The most distinctive residue of this site is a phenylalanine, its only aromatic side chain, which lies on a strand among leucines and a valine. Beside this greasy strip runs a helical surface rich in arginine and lysine, so a binder here meets oily and positively charged ground side by side. The target is a STAS-like domain-containing protein from Paenibacillus, and the binder is a nanobody. Every structure and every binding outcome below is computed rather than measured, and may be wrong.

Target sequence: MEIKIQNIVGDNCITREDGQKVYELIFPLLQRKDVVTLDFNNIGVFTSPFLNSAIGPLFKDFSREELREQLLFVNINSVGKSLMKIVIENSSRYYSDEKFRKVHDDILSENEDDGEEN

Starting nanobody: QVQLQESGGGLVQAGGSLRLSCAASGNIDSIIAMGWYRQAPGKERELVASINSGGNTDYADSVKGRFTISRDNAKNTVYLQMNSLKPEDTAVYYCAAWVFDPVPGSPDTYRLGKYWGQGTQVTVSS

The two are predicted to dock like this:
């Protein structure tokens, strides 16, 4: 499932309200185990309020492993990447304690410096 | 792609200390957090300590007050200072890094990812 962010919020990812629109669109798709691709083509500006509203709350209901498998980001510019890293780090801090403790046994036997490919 | 190299494990008597190091190399700009996990025989791997890019730390209850995680940004290295070691701390200790990284074979596609080191054995004798 590909979602073109420009069609939802316009040319810029700025407001908490617009972030919530994106969150509400993708949440039920993730619940259905769909792979969701967020396409940021033609997005010029990113803000922390937008990304915190769009992506942050997903960490309350989905594990890092689920999001790694189901949530993809394409055409995100360098500023958006940098802000996304901060949002992911801050949002996952509390929930990462529970999810980190449940690591697949297979990771060690795979021995690919992480048990998974990039 | 991120590579993690642990060092500093070994055999130590109860009450002793060890310092683990984990050096990150490769695409280190993609790293959003680093930490230490451990796995004792027959048990699940568990979080021991983590540190994010802002310096915020988190610890498992079983190690609070005894272990300290720290980071040297210039060397892209995290450290785990382990004091007052107990036989229960015996495990393989793994460095981990969370990243926001390209999917292999698709350089324009990003996702949440994680890398592990190979692990270093810590054995605490009574």

Residues are numbered sequentially along each chain. The phenylalanine is the target's Phe73. In the starting design, the binder's Phe100, in CDR3, covers it together with Met84, Lys85 and Ile88, and the backbone of the binder's Tyr110 pairs with the backbone of Phe73. Around this centre, the binder's Thr109 rests on Leu72 and Val74, Trp98 on Arg64, and Ile32, from CDR1, on Ile88 and Glu89. This design is the first running best.

The first mutant carries S30T, in CDR1, where the binder's Ser30 makes only marginal contact with the target's Lys85. Applied to this binder, S30T is predicted to be neutral for binding the target, and the running best stays. Thr30 touches Lys85 as lightly as serine did. The binder settles slightly differently, losing the side-chain hydrogen bond from Ser53 to Glu89 while Leu112 gains Ile88. Adding one methyl group at the margin probably changes little.

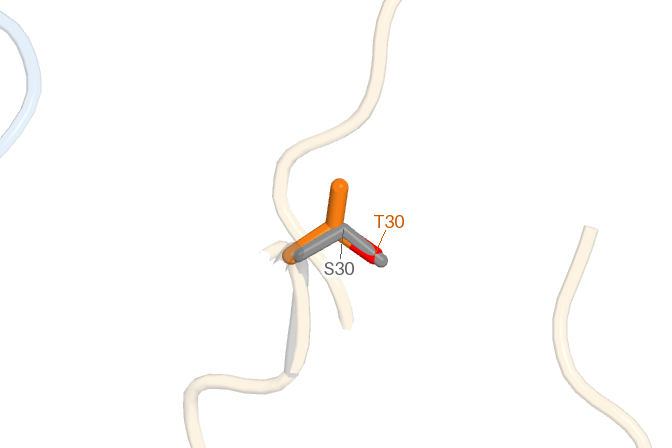
S30T, with the old side chain in gray and the new one in orange; no target residue, which would be blue, is close enough to be drawn. The close-ups each come from a single predicted structure, whose polar contacts are dashed; only those that persist from model to model count as bonds in the text.

The second mutant carries T109V, in CDR3, where Thr109 lies against the target's Leu72 and Val74. The T109V mutant is predicted to bind the target about as well as the running best, which is kept. Val109 covers the same two residues. Valine is close to threonine in size and simply lacks the hydroxyl, which suggests that the hydroxyl contributes little here.

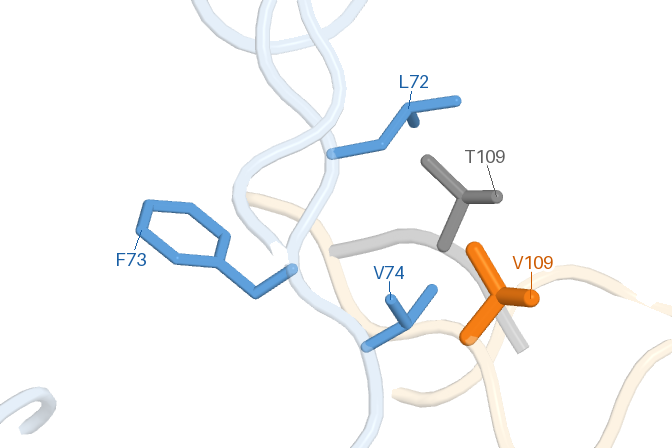
T109V beside the target's Leu72, Phe73 and Val74.

The third mutant carries R111L. The binder's Arg111 lies over the target's Leu72 and Arg68, with its positive charge close to that of Arg68. Swap in R111L and the binder ends up, by prediction, far weaker, so the running best is unchanged. The modelled complex is too uncertain for any contact of Leu111 to be trusted. Removing one of two neighbouring like charges might have been expected to help, so the contacts do not explain this loss.

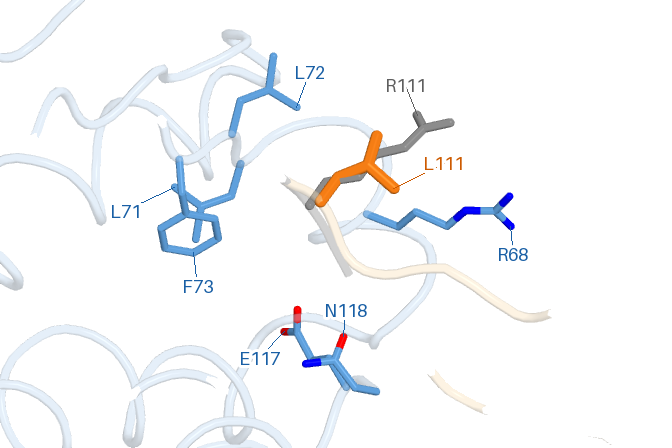
R111L near the target's Arg68, Leu72 and Phe73.

The fourth mutant combines three CDR3 mutations: W98P, F100V and R111Q. Trp98 rests on the target's Arg64, Phe100 covers Phe73, Met84, Lys85 and Ile88, and Arg111 lies over Arg68 and Leu72. Due to these mutations, the interaction is predicted to be severely undermined, and the running best stays. No reliable placement emerges for the new residues. Three contact residues change together, so the loss cannot be assigned to one of them, although valine surely offers less surface than phenylalanine.

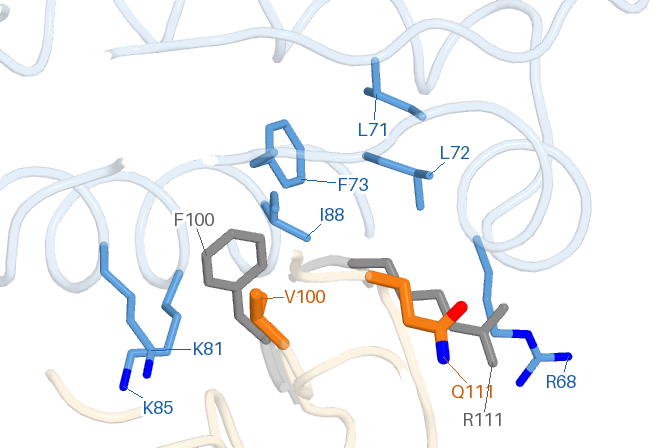
F100V and R111Q near the target's Arg68, Leu72, Phe73 and Ile88.

The fifth mutant carries D101F, in CDR3, at an aspartate with no lasting contact to the target. Applied to this binder, D101F is predicted to be detrimental to binding the target, and the running best is retained. Phe101 finds no stable partner either, yet its neighbours move: Ile32 leaves Ile88, Phe100 leaves Lys85 and Arg111 leaves Arg68, while Leu112 gains Ile88. A bulky ring with nowhere to rest may be what disturbs the loop.

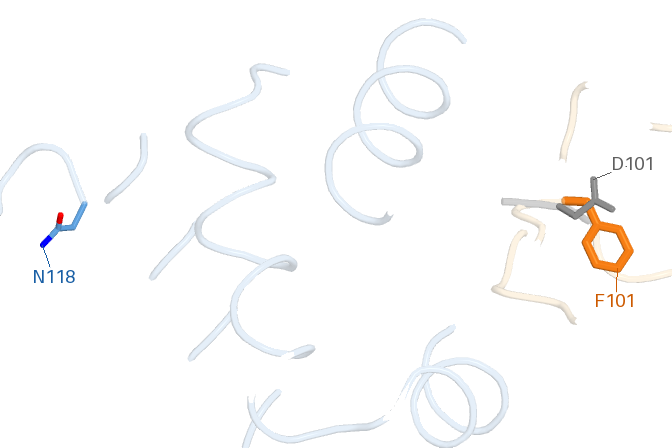
D101F, with the target's Asn118 nearby.

The sixth mutant carries P104S, also in CDR3, where Pro104 has no lasting contact with the target. The P104S mutant is predicted to bind about the same as the running best, which remains in place. Ser104 makes no lasting contact either, and the pose shifts somewhat. The likely reason is that this part of the loop lies outside the working interface.

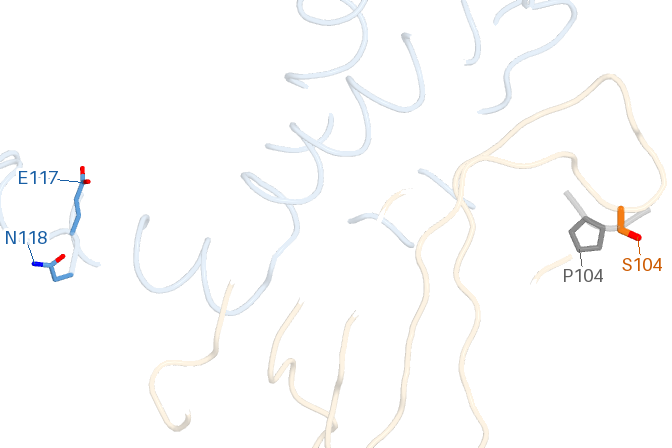
P104S, with the target's Glu117 and Asn118 nearby.

The seventh mutant carries T109E, returning to the residue that rests on the target's Leu72 and Val74. Swap in T109E and the binder is expected to end up weaker, so the running best does not change. Glu109 keeps Val74 but loses Leu72, while Leu112 reaches Ile88 in a shifted pose. A charged side chain is probably a poor match for two greasy ones, whereas the uncharged valine was tolerated here.

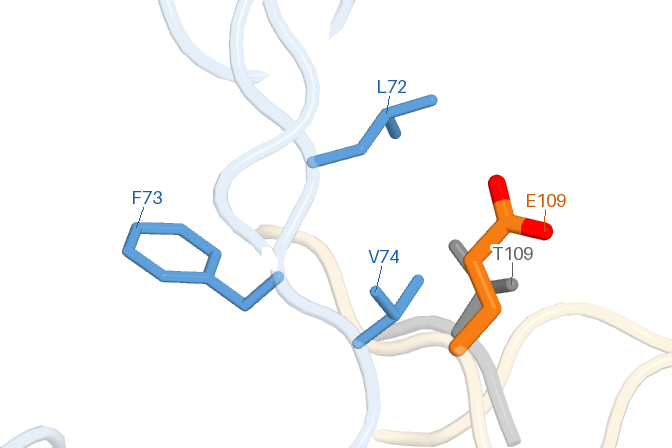
T109E beside the target's Leu72, Phe73 and Val74.

The eighth mutant combines I32N, W98M and L112V. In the running best, Ile32 touches the target's Ile88 and Glu89, Trp98 touches Arg64, and Leu112 touches Phe59, Arg64 and Arg68. Due to these mutations, the interaction is predicted to be reinforced, and this mutant becomes the running best. Asn32 now touches Lys85 and Glu89, Met98 keeps Arg64, and Val112 meets Leu67 and Ile88 while its backbone hydrogen-bonds to Arg68. Arg68 also gains a salt bridge from Asp101 and a hydrogen bond from Tyr115. These new polar links plausibly help, but the trial does not show which mutation brings them.

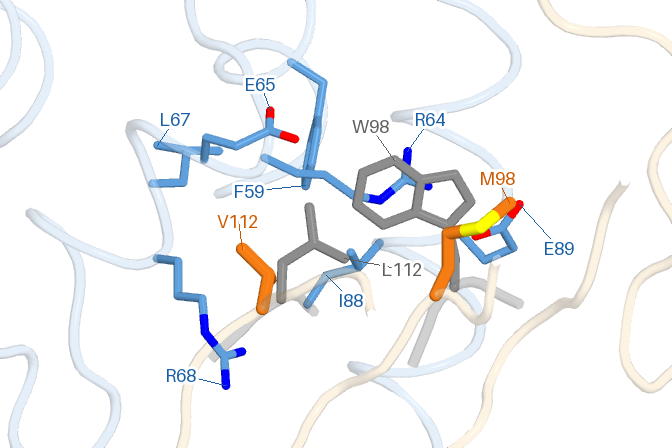
W98M and L112V among the target's Arg64, Leu67, Arg68, Ile88 and Glu89.

The ninth mutant carries F100W. The binder's Phe100 covers the target's Phe73, Lys81, Met84, Lys85 and Ile88. Applied to this binder, F100W is predicted to be strongly detrimental to binding the target, and the running best stays. The model gives no dependable pose for Trp100. Tryptophan is also aromatic but larger, so the site may have no room for the extra bulk.

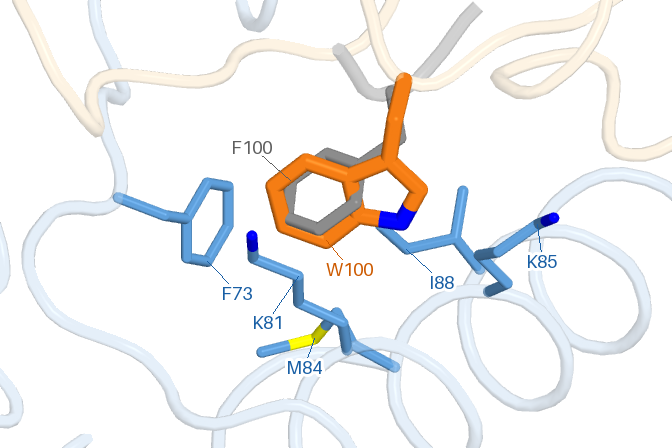
F100W among the target's Phe73, Lys81, Met84, Lys85 and Ile88.

The tenth mutant combines T109V, Y110I and V112D. Thr109 lies on the target's Leu72 and Val74. Tyr110 pairs by backbone with Phe73 and also contacts Lys81, with a hydrogen bond. Val112 touches Leu67 and Ile88, and its backbone bonds to Arg68. The triple mutant is predicted to bind far worse than the running best, which is kept. None of the new contacts can be read with confidence. T109V alone was neutral in the earlier background, so suspicion falls on Y110I, which removes the polar hydroxyl near Lys81, and on V112D, which puts a charge beside greasy residues. The two are not separated.

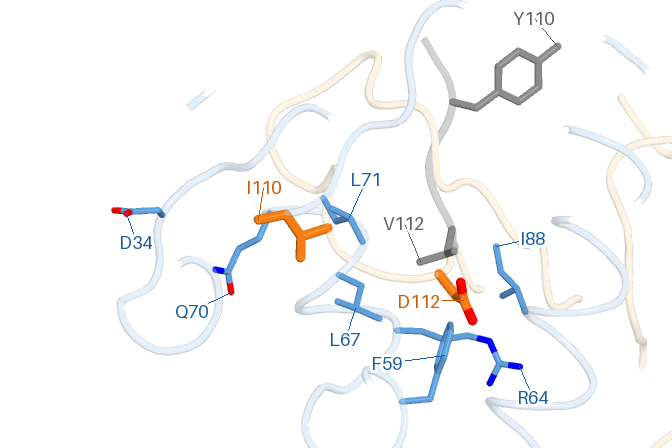
Y110I and V112D, laid onto the earlier design's pose, near the target's Arg64, Leu67, Leu71 and Ile88.

The eleventh mutant carries N56D, in CDR2, where Asn56 only grazes the target's Arg93. Swap in N56D and the binder is predicted to end up binding just like the running best, which therefore stays. Asp56 has no lasting contact. An acid near an arginine could attract it, but here the two probably remain too loosely placed for the charge to matter.

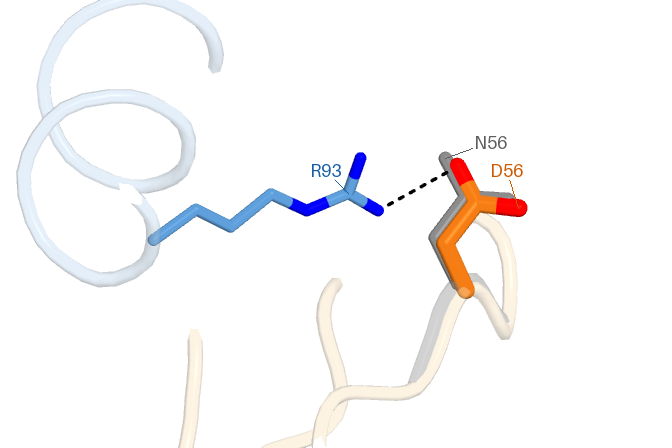
N56D near the target's Arg93.

The twelfth mutant carries Y115D, at the end of CDR3, where Tyr115 hydrogen-bonds to the target's Arg68. Due to Y115D, the interaction is predicted to be badly undermined, and the running best is unchanged. The position of Asp115 is not resolved with confidence. Opposite charge alone would favour aspartate beside arginine, so the loss suggests that the larger tyrosine side chain matters here.

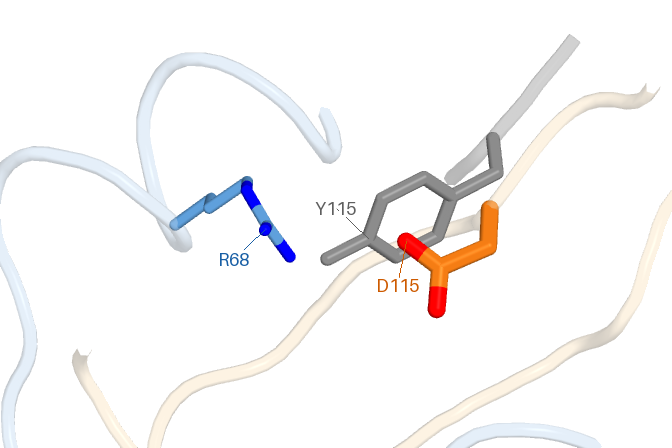
Y115D beside the target's Arg68.

The thirteenth mutant carries K114D. The binder's Lys114 lies against the target's Arg64, positive beside positive. Applied to this binder, K114D is predicted to be beneficial for binding the target, and it is carried forward as the new running best. Asp114 still touches Arg64 but now forms a salt bridge with it, and Met98 gains contact with Ile88. Replacing repulsion with attraction is the likely reason.

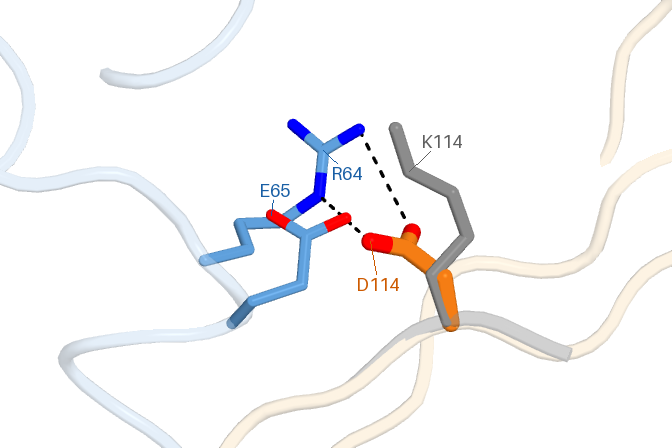
K114D beside the target's Arg64 and Glu65.

The fourteenth mutant carries N32R, in CDR1, where Asn32 touches the target's Lys85. The N32R mutant is predicted to bind the target far worse, and the running best stays. Arg32 reaches Lys85 and Ile88, and Tyr37 gains a hydrogen bond to Arg64. In the shifted pose, however, Asp29 loses its backbone bond to Lys85, and Arg68 loses both the salt bridge from Asp101 and the backbone bond from Val112. Setting a positive charge against Lys85 probably drives the shift.

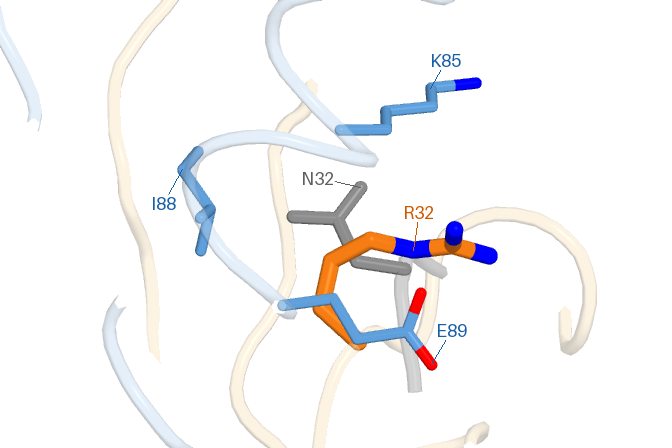
N32R near the target's Lys85, Ile88 and Glu89.

The fifteenth mutant combines V103S, Y110N and R111I, all in CDR3. Val103 brushes the target's Leu72, Tyr110 holds Phe73 and Lys81, and Arg111 lies over Arg68 and Leu72. Swap in all three and the binder ends up, by prediction, much weaker, leaving the running best as it was. The new residues have no trustworthy pose. The loss cannot be divided among them, though R111L alone was also costly in the starting background.

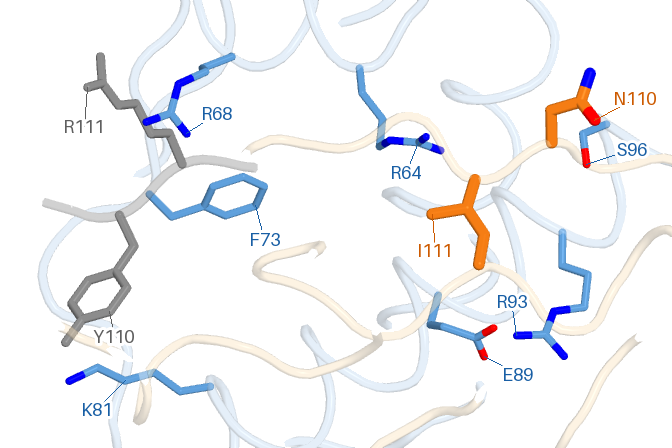
Y110N and R111I, laid onto the earlier design's pose, near the target's Arg64, Arg68, Phe73 and Lys81.

The sixteenth mutant carries M98W, restoring the starting residue in the present background. Met98 touches the target's Arg64, Ile88, Glu89 and Ser92. Due to M98W, the interaction is predicted to be heavily undermined, and the running best stays. Trp98 keeps only Arg64 and Ser92, and the backbone pairing between the binder's Asp108 and the target's Asn75 disappears. The slimmer, flexible methionine probably fits this surface better than the broad tryptophan ring.

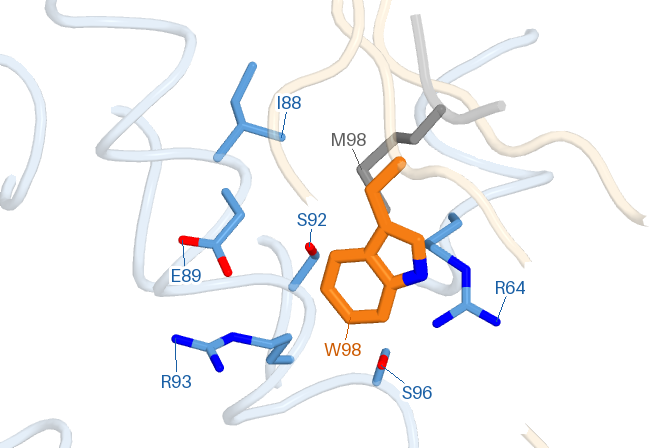
M98W among the target's Arg64, Ile88, Glu89 and Ser92.

The seventeenth mutant combines S50N, F100I and D108E. Ser50, in CDR2, has no lasting contact, Phe100 covers the target's Phe73, Lys81, Met84 and Ile88, and Asp108 pairs by backbone with Asn75. Applied to this binder, the trio is predicted to be severely detrimental to binding the target, so the running best is retained. No new contact is reliable. F100I, which removes the aromatic ring, is a reasonable suspect because F100W also failed in the predictions, but the trio does not isolate it.

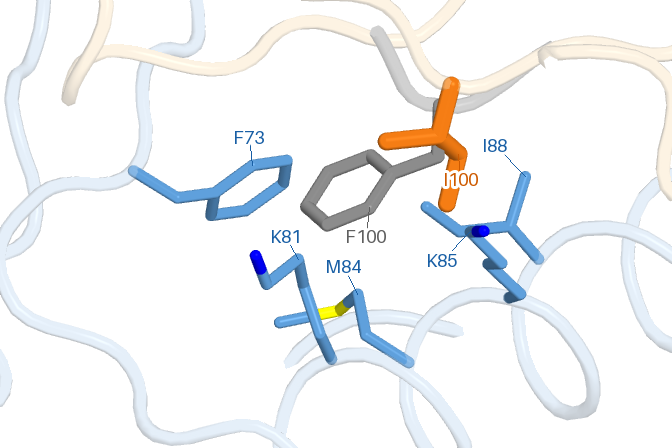
F100I among the target's Phe73, Lys81, Met84, Lys85 and Ile88.

The eighteenth mutant carries N32I, returning CDR1 to its starting isoleucine. Asn32 touches only the target's Lys85. The N32I mutant is predicted to bind the target better, and it becomes the running best. Ile32 touches Lys85, Ile88 and Glu89, although Asp58 loses a salt bridge with Arg93 and Met98 loses Ile88. The gain probably comes from setting a greasy side chain against Ile88.

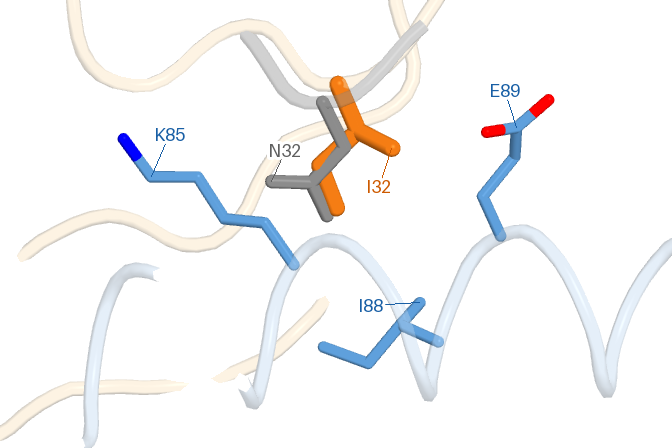
N32I near the target's Lys85, Ile88 and Glu89.

This last mutant is the overall best, and it is predicted to bind far better than the starting design. It differs from the start by W98M, L112V and K114D.

Final nanobody: QVQLQESGGGLVQAGGSLRLSCAASGNIDSIIAMGWYRQAPGKERELVASINSGGNTDYADSVKGRFTISRDNAKNTVYLQMNSLKPEDTAVYYCAAMVFDPVPGSPDTYRVGDYWGQGTQVTVSS

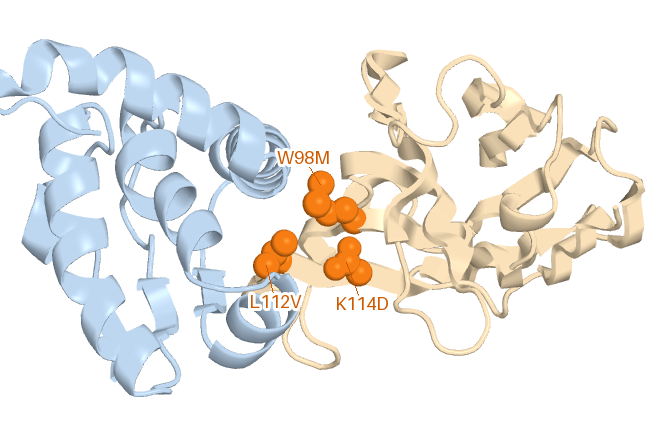
The whole final complex, with the target in pale blue, the binder in pale orange and the side chains that differ from the start as orange spheres.

For this target, the predictions favor a binder built around CDR3, with support from CDR1. Position 100 carries the centre and favors phenylalanine: tryptophan fails alone, and valine and isoleucine fail in combinations. Position 109, over Leu72 and Val74, accepts threonine or valine but not the charge of glutamate. Position 32 favors isoleucine against Ile88, with asparagine weaker and arginine much worse beside Lys85.

Around the target's arginines, the predictions favor acids and well-placed polar groups. Asp114 pairs with Arg64 better than lysine does, while Asp101 and Tyr115 both hold Arg68, and neither of their tested replacements is tolerated. Charge is not the whole story, however: Arg111 sits near Arg68, yet losing it to leucine is costly for reasons the contacts leave open. Methionine is favored over tryptophan at position 98 in the later background. Valine at position 112 belongs to an improved combination, but its own share is unknown. Tyr110 looks worth keeping for its contacts with Phe73 and Lys81, though it was changed only alongside other residues. Positions 30, 56 and 104 look permissive to the small changes tried, so they offer little leverage. What the predictions advise against is extra bulk at positions 98, 100 and 101, charge over the greasy strand, and added positive charge beside Lys85 or Arg64.